Edits to a minibinder against a DUF6922 domain-containing protein

The target was a DUF6922 domain-containing protein from Cytophagales, with the sequence: MMLKLRRPLFWDIKESDIEKVIAESPEWVIPRVFDYGTLADIREVINLYGEEKTKEMLSRNKMKPLVRSMAYLFLQFDPEKRYAS

The starting binder, a minibinder of 92 residues, had the sequence: MSDEAREQFEKLARYLREALSISEAIELLKNFANDMKYMGYEVEVEVDKGGNEAVLTVIDKKAKQRLELRIEREGEDEGEYEVELSVRRLSQ

Computed backbone of the complex, before any changes:
Amino acid sequence: MMLKLRRPLFWDIKESDIEKVIAESPEWVIPRVFDYGTLADIREVINLYGEEKTKEMLSRNKMKPLVRSMAYLFLQFDPEKRYAS
Amino acid sequence: MSDEAREQFEKLARYLREALSISEAIELLKNFANDMKYMGYEVEVEVDKGGNEAVLTVIDKKAKQRLELRIEREGEDEGEYEVELSVRRLSQ
């Protein structure tokens, strides 16, 4: 079965566990992809989990500056009102 | 530590080169500039009125570095643009 996200994003996870982590742990996967993924990876993770789940998972922790920019760019998500006019 | 701003700048440059259009790249650059301002850096952003060029400059006084990112349209297609990153030491 093909993985729904690129395998290099999961360098610290046993190969046999990656599919389960993707299926069961969006709270771990979503921040990982925004932190280490390419723009294509970010688009794929949003497509995979949906915009609302992605926003929810990103909001659980303080976002790094670039992650915050990407959340605003791709999701119009600006919970700290850094970009709102 | 002292190089965190530079590392974020280098990652930003990669993302700017991966954007689907110059408009998306410029929006990302402007958002990043805002975050750097909130972190206390001295930041300047210049975007021409036609949306064909943007320059982000960040001064990191602790690292004694001037960081610059330039986006410039190279053709009629929104996906045809160049991104240039430079890092220079501050004089002192």

All structures and outcomes described here were predicted by computation, and none was measured.

The first design took the starting binder as its template and put asparagine in place of Lys11, in helix 1, and methionine in place of Asp35, in helix 2. The template had no reliable bound pose, so neither old residue had identifiable contacts. In silico, the pair lowered affinity for the target and was discarded. The pose remained uncertain and offered no explanation.

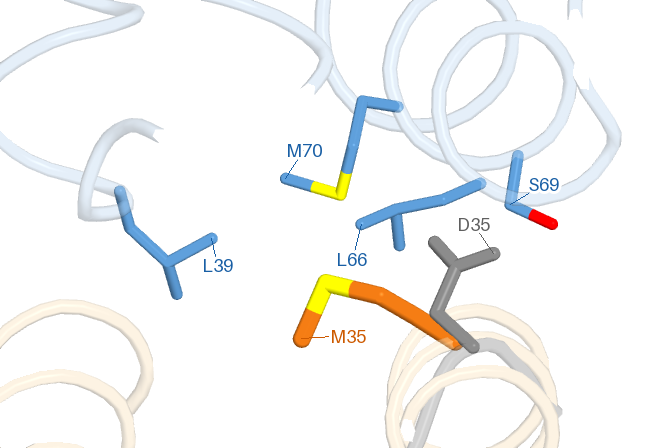
Methionine (orange) in place of binder Asp35 (gray), with target Leu39, Leu66, Ser69 and Met70 (blue) and the old binder laid onto the new pose. The close-ups each come from a single predicted structure, whose polar contacts are dashed; a bond that most other predictions lack is treated as absent in the text.

The second design put tryptophan in place of Glu18, a helix 1 residue whose partners were likewise unknown. Predicted binding suffered, and the glutamate stayed. The large aromatic side chain did not settle the binder on any site.

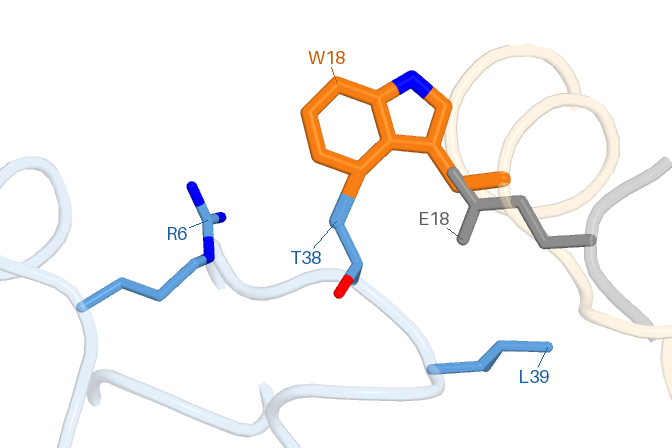
Tryptophan in place of binder Glu18, with target Arg6, Thr38 and Leu39.

The third design put histidine in place of Glu24, which had no assignable contacts, in helix 2. Engineered into the template, the edit loosened modelled binding and was dropped. No dependable interface emerged to show why.

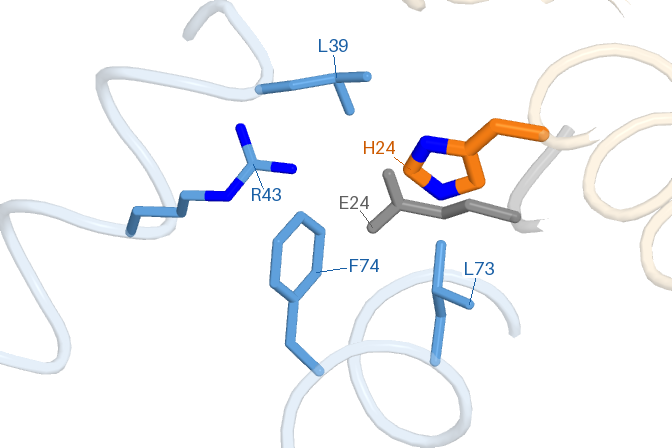
Histidine in place of binder Glu24, with target Leu39, Arg43, Leu73 and Phe74.

The fourth design put tyrosine in place of Glu27, about a turn further along and also without known partners. This form of the binder was expected to grip the target less tightly and was set aside. Its placement was too uncertain to interpret.

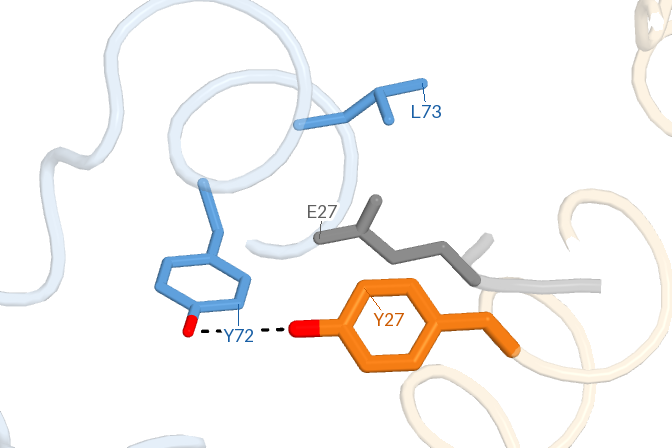
Tyrosine in place of binder Glu27, with target Tyr72 and Leu73.

The fifth design put glutamine in place of Leu12, whose contacts were undefined, in helix 1. With the glutamine present, computed binding was weaker than for the template, which was retained. Losing a hydrophobic side chain may have mattered, but there was no trustworthy pose against which to check this.

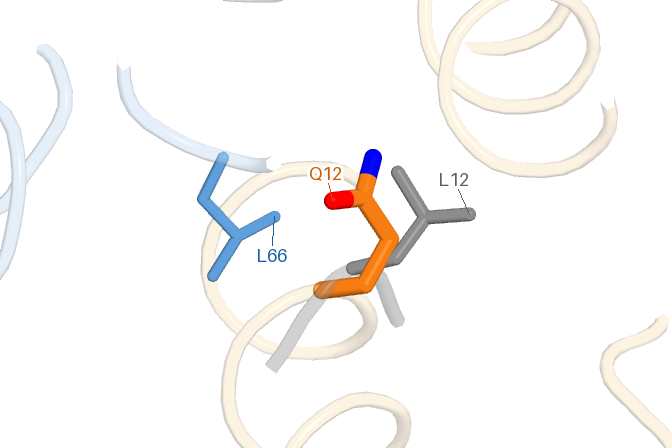
Glutamine in place of binder Leu12, with target Leu66.

The sixth design put leucine in place of Tyr15, in helix 1, and valine in place of Asn31, in helix 2. Neither old residue had established contacts. With these edits, predicted binding improved greatly, and the design became the template. The binder now adopted a defined pose, in which Leu15 lay against target Thr38, Leu66 and Met70. Val31 met target Ser69, Tyr72 and Leu73, and its backbone formed a hydrogen bond to target Tyr83. Aliphatic side chains probably suited this largely nonpolar surface better than a bulky phenol and a polar amide, although the two contributions could not be separated.

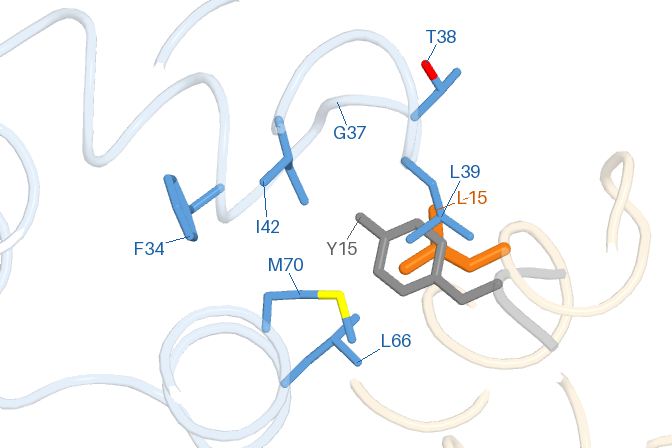
Leucine in place of binder Tyr15, with target residues including Thr38, Leu39, Leu66 and Met70.

The seventh design put aspartate in place of Val31, which rested on target Ser69, Tyr72 and Leu73. In silico, affinity fell sharply, and valine was kept. The defined pose disappeared, plausibly because a carboxylate is costly to strip of water beside aromatic and aliphatic side chains.

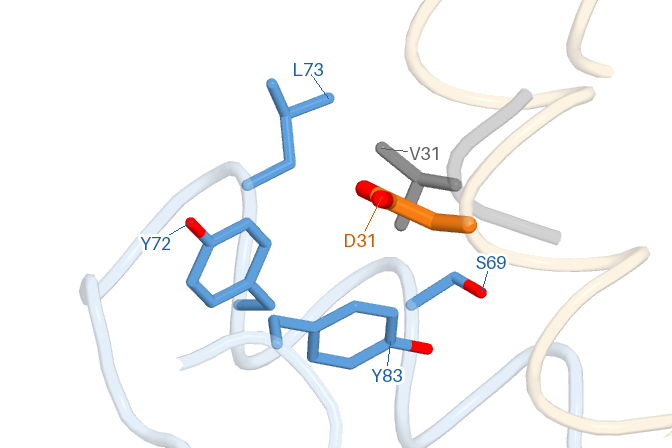
Aspartate in place of binder Val31, with target Ser69, Tyr72, Leu73 and Tyr83.

The eighth design put isoleucine in place of Lys11 and arginine in place of Glu27. The lysine formed a salt bridge with target Asp35 and leaned on target Tyr36, though it lay near the like charge of target Lys64. The glutamate only grazed target Leu73. Predicted binding suffered badly, and both edits were rejected. The binder could no longer be placed reliably, and either edit might have been responsible.

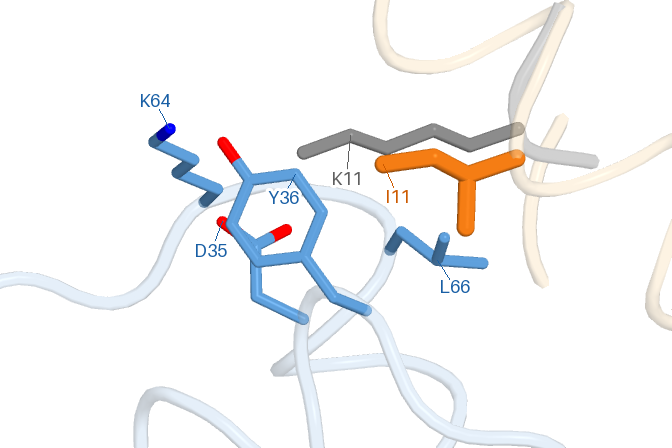
Isoleucine in place of binder Lys11 in the eighth design, with target Asp35, Tyr36, Lys64 and Leu66.

The ninth design carried only isoleucine in place of Lys11, the partner of target Asp35 and Tyr36. Introduced into the template, this edit greatly loosened modelled binding and was not kept. The pose was again lost, so the edit at position 27 was not needed for that effect. The lysine's salt bridge and long reach, neither of which isoleucine can supply, probably helped to orient helix 1.

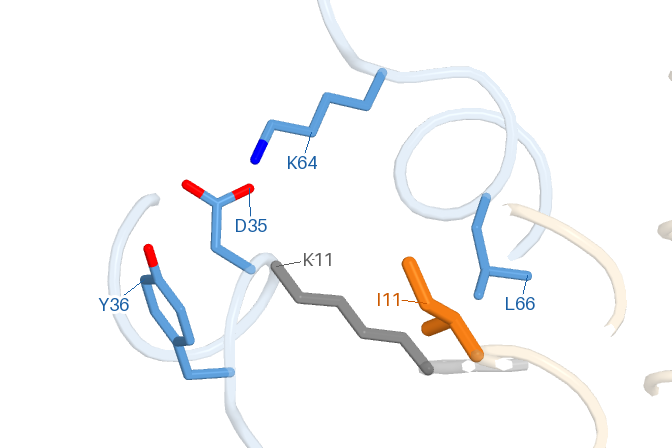
Isoleucine in place of binder Lys11 in the ninth design, with target Asp35, Tyr36, Lys64 and Leu66.

The tenth design put phenylalanine in place of Ala19, a loop residue with no consistent target contact. This form was predicted to grip the target far more tightly and became the template. Phe19 settled against target Leu39, while binder Glu27 gained contact with target Leu73. The ring apparently reached a hydrophobic patch that alanine was too short to cover.

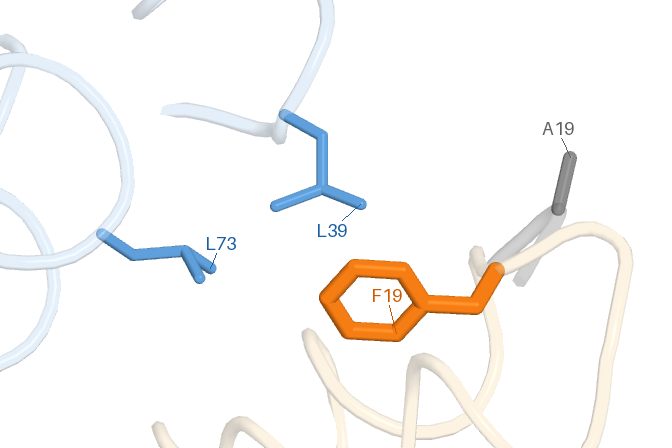
Phenylalanine in place of binder Ala19, with target Leu39 and Leu73 and the old binder laid onto the new pose.

The eleventh design put glutamate in place of Met39, a helix 2 residue that touched target Lys62 and Pro65. With the glutamate present, computed binding was stronger than for the template, and the edit was carried forward. Glu39 kept the proline contact and formed a salt bridge with target Lys62, the likeliest source of the gain. Elsewhere, binder Val31 gained packing against target Tyr83, and binder Asn34 and Asp35 gained hydrogen bonds to the target's Arg82 backbone and Tyr83, respectively. Binder Tyr38 lost contact with target Glu80.

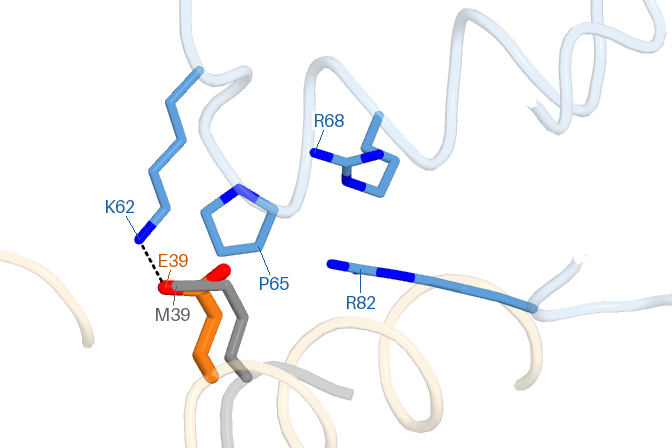
Glutamate in place of binder Met39, with target Lys62, Pro65, Arg68 and Arg82.

The twelfth design put lysine in place of Glu18 and alanine in place of Leu28. The glutamate lay against target Thr38 and Leu39 and hydrogen-bonded to the latter's backbone, while the leucine, in helix 2, covered target Met70 and Leu73. With these edits, predicted binding weakened greatly, and the template stood. Lys18 only brushed target Leu39, and Ala28 scarcely reached target Leu73. A lysine side chain cannot accept a hydrogen bond and alanine offers little nonpolar surface, so both edits may have contributed.

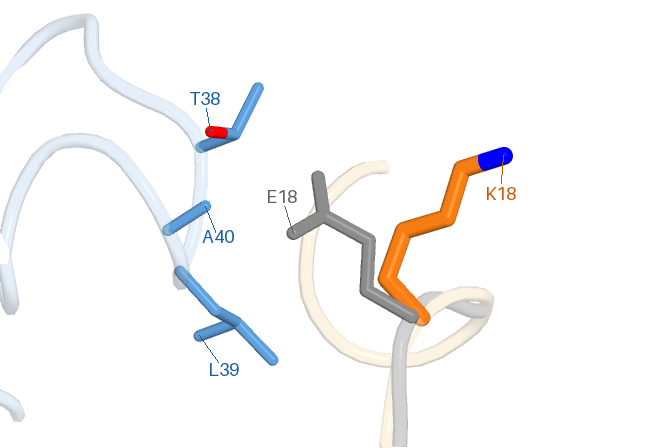
Lysine in place of binder Glu18, with target Thr38, Leu39 and Ala40.

The thirteenth design put aspartate in place of Val31, then touching target Ser69, Tyr72 and Tyr83, and glutamate in place of Tyr38, a helix 2 residue lying against target Arg82. In silico, the pair lowered affinity steeply and was discarded. Asp31 still met both target tyrosines but lost the serine, and Glu38 touched the arginine without forming a salt bridge. Binder Glu27 and Leu28 also came away from target Leu73. Given the seventh design, a charge at position 31 was a likely cause, though Glu38 may have added to the loss.

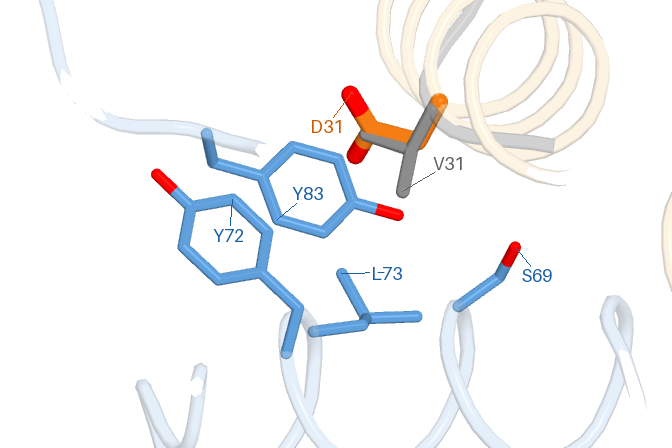
Aspartate in place of binder Val31 in the thirteenth design, with target Ser69, Tyr72, Leu73 and Tyr83.

The fourteenth design put lysine in place of Glu10, a helix 1 residue without lasting target contact, and isoleucine in place of Asn34, in helix 2, which touched target Tyr83 and hydrogen-bonded to the backbone of target Arg82. Predicted binding improved, and both edits entered the template. Lys10 likewise made no lasting contact, while Ile34 gave up the hydrogen bond and stayed against the tyrosine. A nonpolar partner may have suited that ring better, but an indirect effect of the charge reversal could not be excluded.

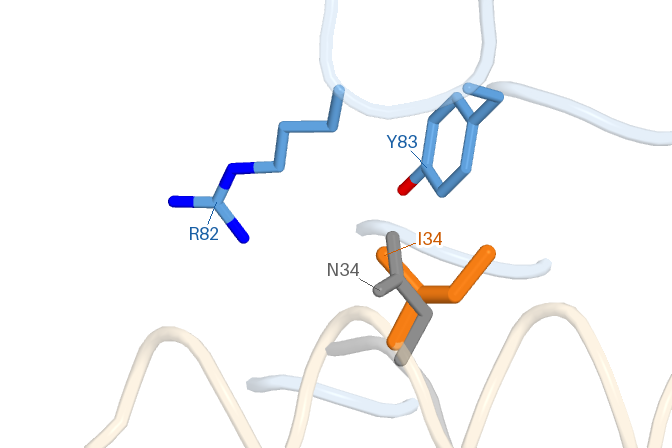
Isoleucine in place of binder Asn34, with target Arg82 and Tyr83.

The fifteenth design put isoleucine in place of Glu4, which skimmed target Lys64 from helix 1, and glutamine in place of Glu39, which paired with target Lys62 and touched target Pro65. Built into the template, the edits markedly loosened modelled binding and were dropped. Ile4 had no regular partner, and Gln39 kept only the proline contact. Binder Gln8 also lost its hydrogen bond to the backbone of target Leu66, although binder Asp35 gained a salt bridge with target Arg68. Losing the charge at position 39 was a plausible cause, but that edit was not tested alone.

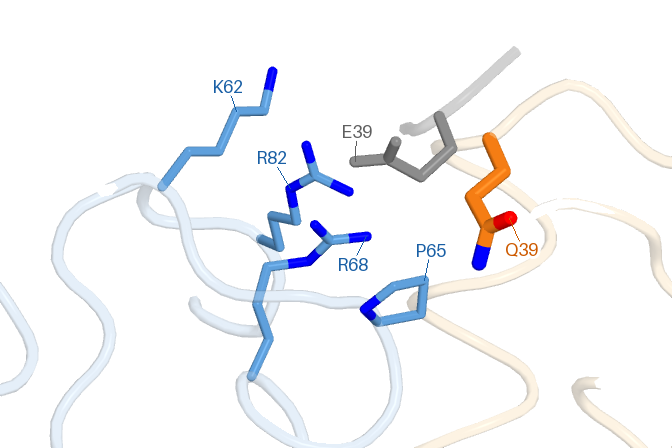
Glutamine in place of binder Glu39, with target Lys62, Pro65, Arg68 and Arg82.

The sixteenth design put methionine in place of Leu28, which lay on target Met70 and Leu73, and lysine in place of Glu39, the partner of target Lys62 and Pro65. This form was expected to grip the target far less tightly and was not adopted. Met28 touched target Ser69 and Met70 but no longer Leu73, and Lys39 retained only the proline. Exchanging a salt bridge for a positive charge beside a basic patch was probably unfavorable, though the shifted packing may also have counted.

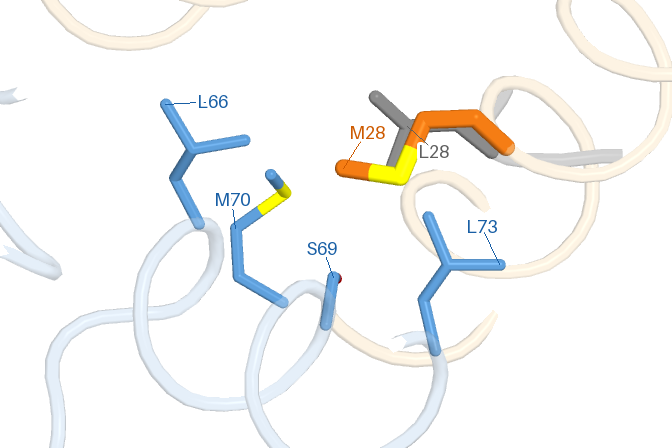
Methionine in place of binder Leu28, with target Leu66, Ser69, Met70 and Leu73.

The seventeenth design put glycine in place of Phe19, which covered target Leu39, and glutamate in place of Leu28, the neighbor of target Met70 and Leu73. With both present, computed binding was much weaker than for the template, which was kept. Gly19 lost the contact, although binder Leu20 now met target Leu39. Glu28 kept both neighbors, but binder Asp35 lost its hydrogen bonding to target Ser69. Removing the ring and setting a charge against nonpolar side chains could each have been costly.

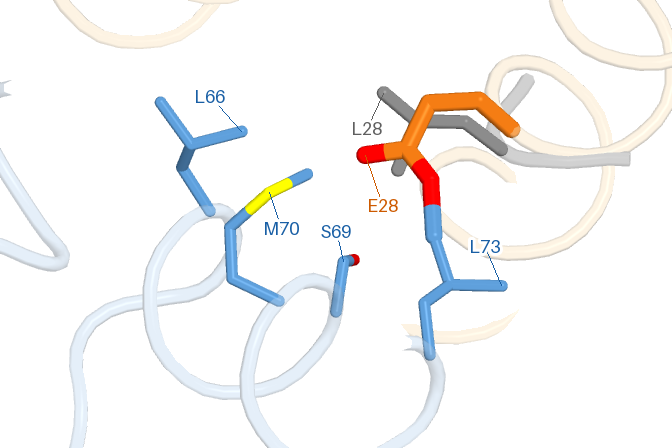
Glutamate in place of binder Leu28, with target Leu66, Ser69, Met70 and Leu73.

The eighteenth design put tyrosine in place of Glu18, which held target Thr38 and Leu39 by packing and a hydrogen bond, and leucine in place of Tyr38, which lay against target Arg82. With these edits, predicted binding weakened considerably, and neither was retained. Tyr18 hardly reached target Leu39, and binder Phe19 lost that residue as binder Leu20 gained it. Leu38 still touched the arginine, but binder Asp35 lost its salt bridge to it. Both regions were disturbed, so the loss could not be assigned to one edit.

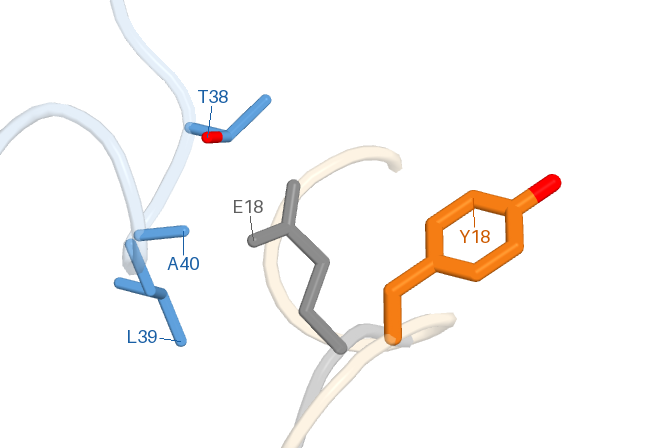
Tyrosine in place of binder Glu18, with target Thr38, Leu39 and Ala40.

The nineteenth design put asparagine in place of Glu4, in marginal contact with target Lys64, and phenylalanine in place of Tyr38, the neighbor of target Arg82. In silico, the pair left affinity about the same, and the template was unchanged. Asn4 had no persistent contact, and Phe38 remained against the arginine. Unless the two effects cancelled, neither the charge at position 4 nor the tyrosine hydroxyl seemed to contribute much.

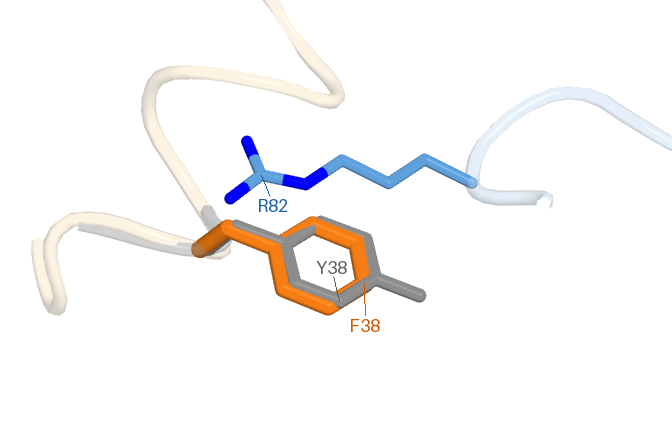
Phenylalanine in place of binder Tyr38, with target Arg82.

The fourteenth design was therefore the best overall, with a confidently modelled interface and far better predicted binding than the starting binder. It carried the new residues Lys10, Leu15, Phe19, Val31, Ile34 and Glu39, in the sequence: MSDEAREQFKKLARLLREFLSISEAIELLKVFAIDMKYEGYEVEVEVDKGGNEAVLTVIDKKAKQRLELRIEREGEDEGEYEVELSVRRLSQ

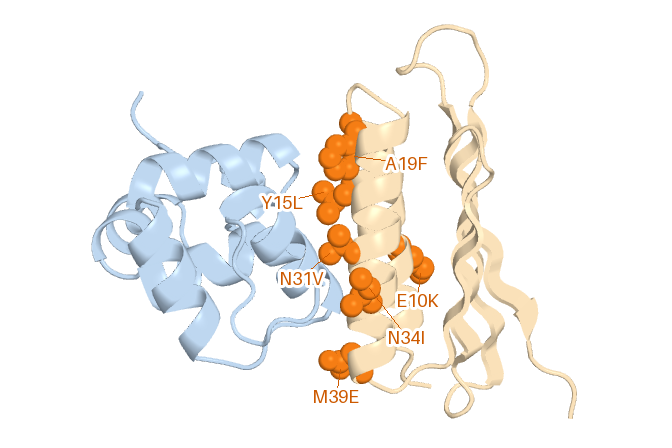
The whole final complex, with the target in pale blue, the binder in pale orange and the side chains that differ from the start as orange spheres.

Taken together, the predictions favored a nonpolar center flanked by complementary charges. Aliphatic residues at binder positions 12, 15 and 28 covered target Leu66, Met70 and Leu73, while Val31 and Ile34 together met target Tyr72 and Tyr83. A large hydrophobic residue at position 19 extended the interface over target Leu39. Around this center, the models preferred lysine at position 11 for target Asp35, glutamate at 39 for target Lys62 and, on evidence from paired edits only, glutamate at 18 for the backbone of target Leu39. Either tyrosine or phenylalanine appeared acceptable at 38. Binder Asp35 made polar contacts with target Ser69, Arg82 and Tyr83, though it was never edited in this pose. The predictions most clearly disfavored aspartate at 31 and isoleucine at 11. Less directly, they argued against shrinking or charging Leu28, replacing Glu18 with lysine or tyrosine, and neutralizing or reversing the charge at 39.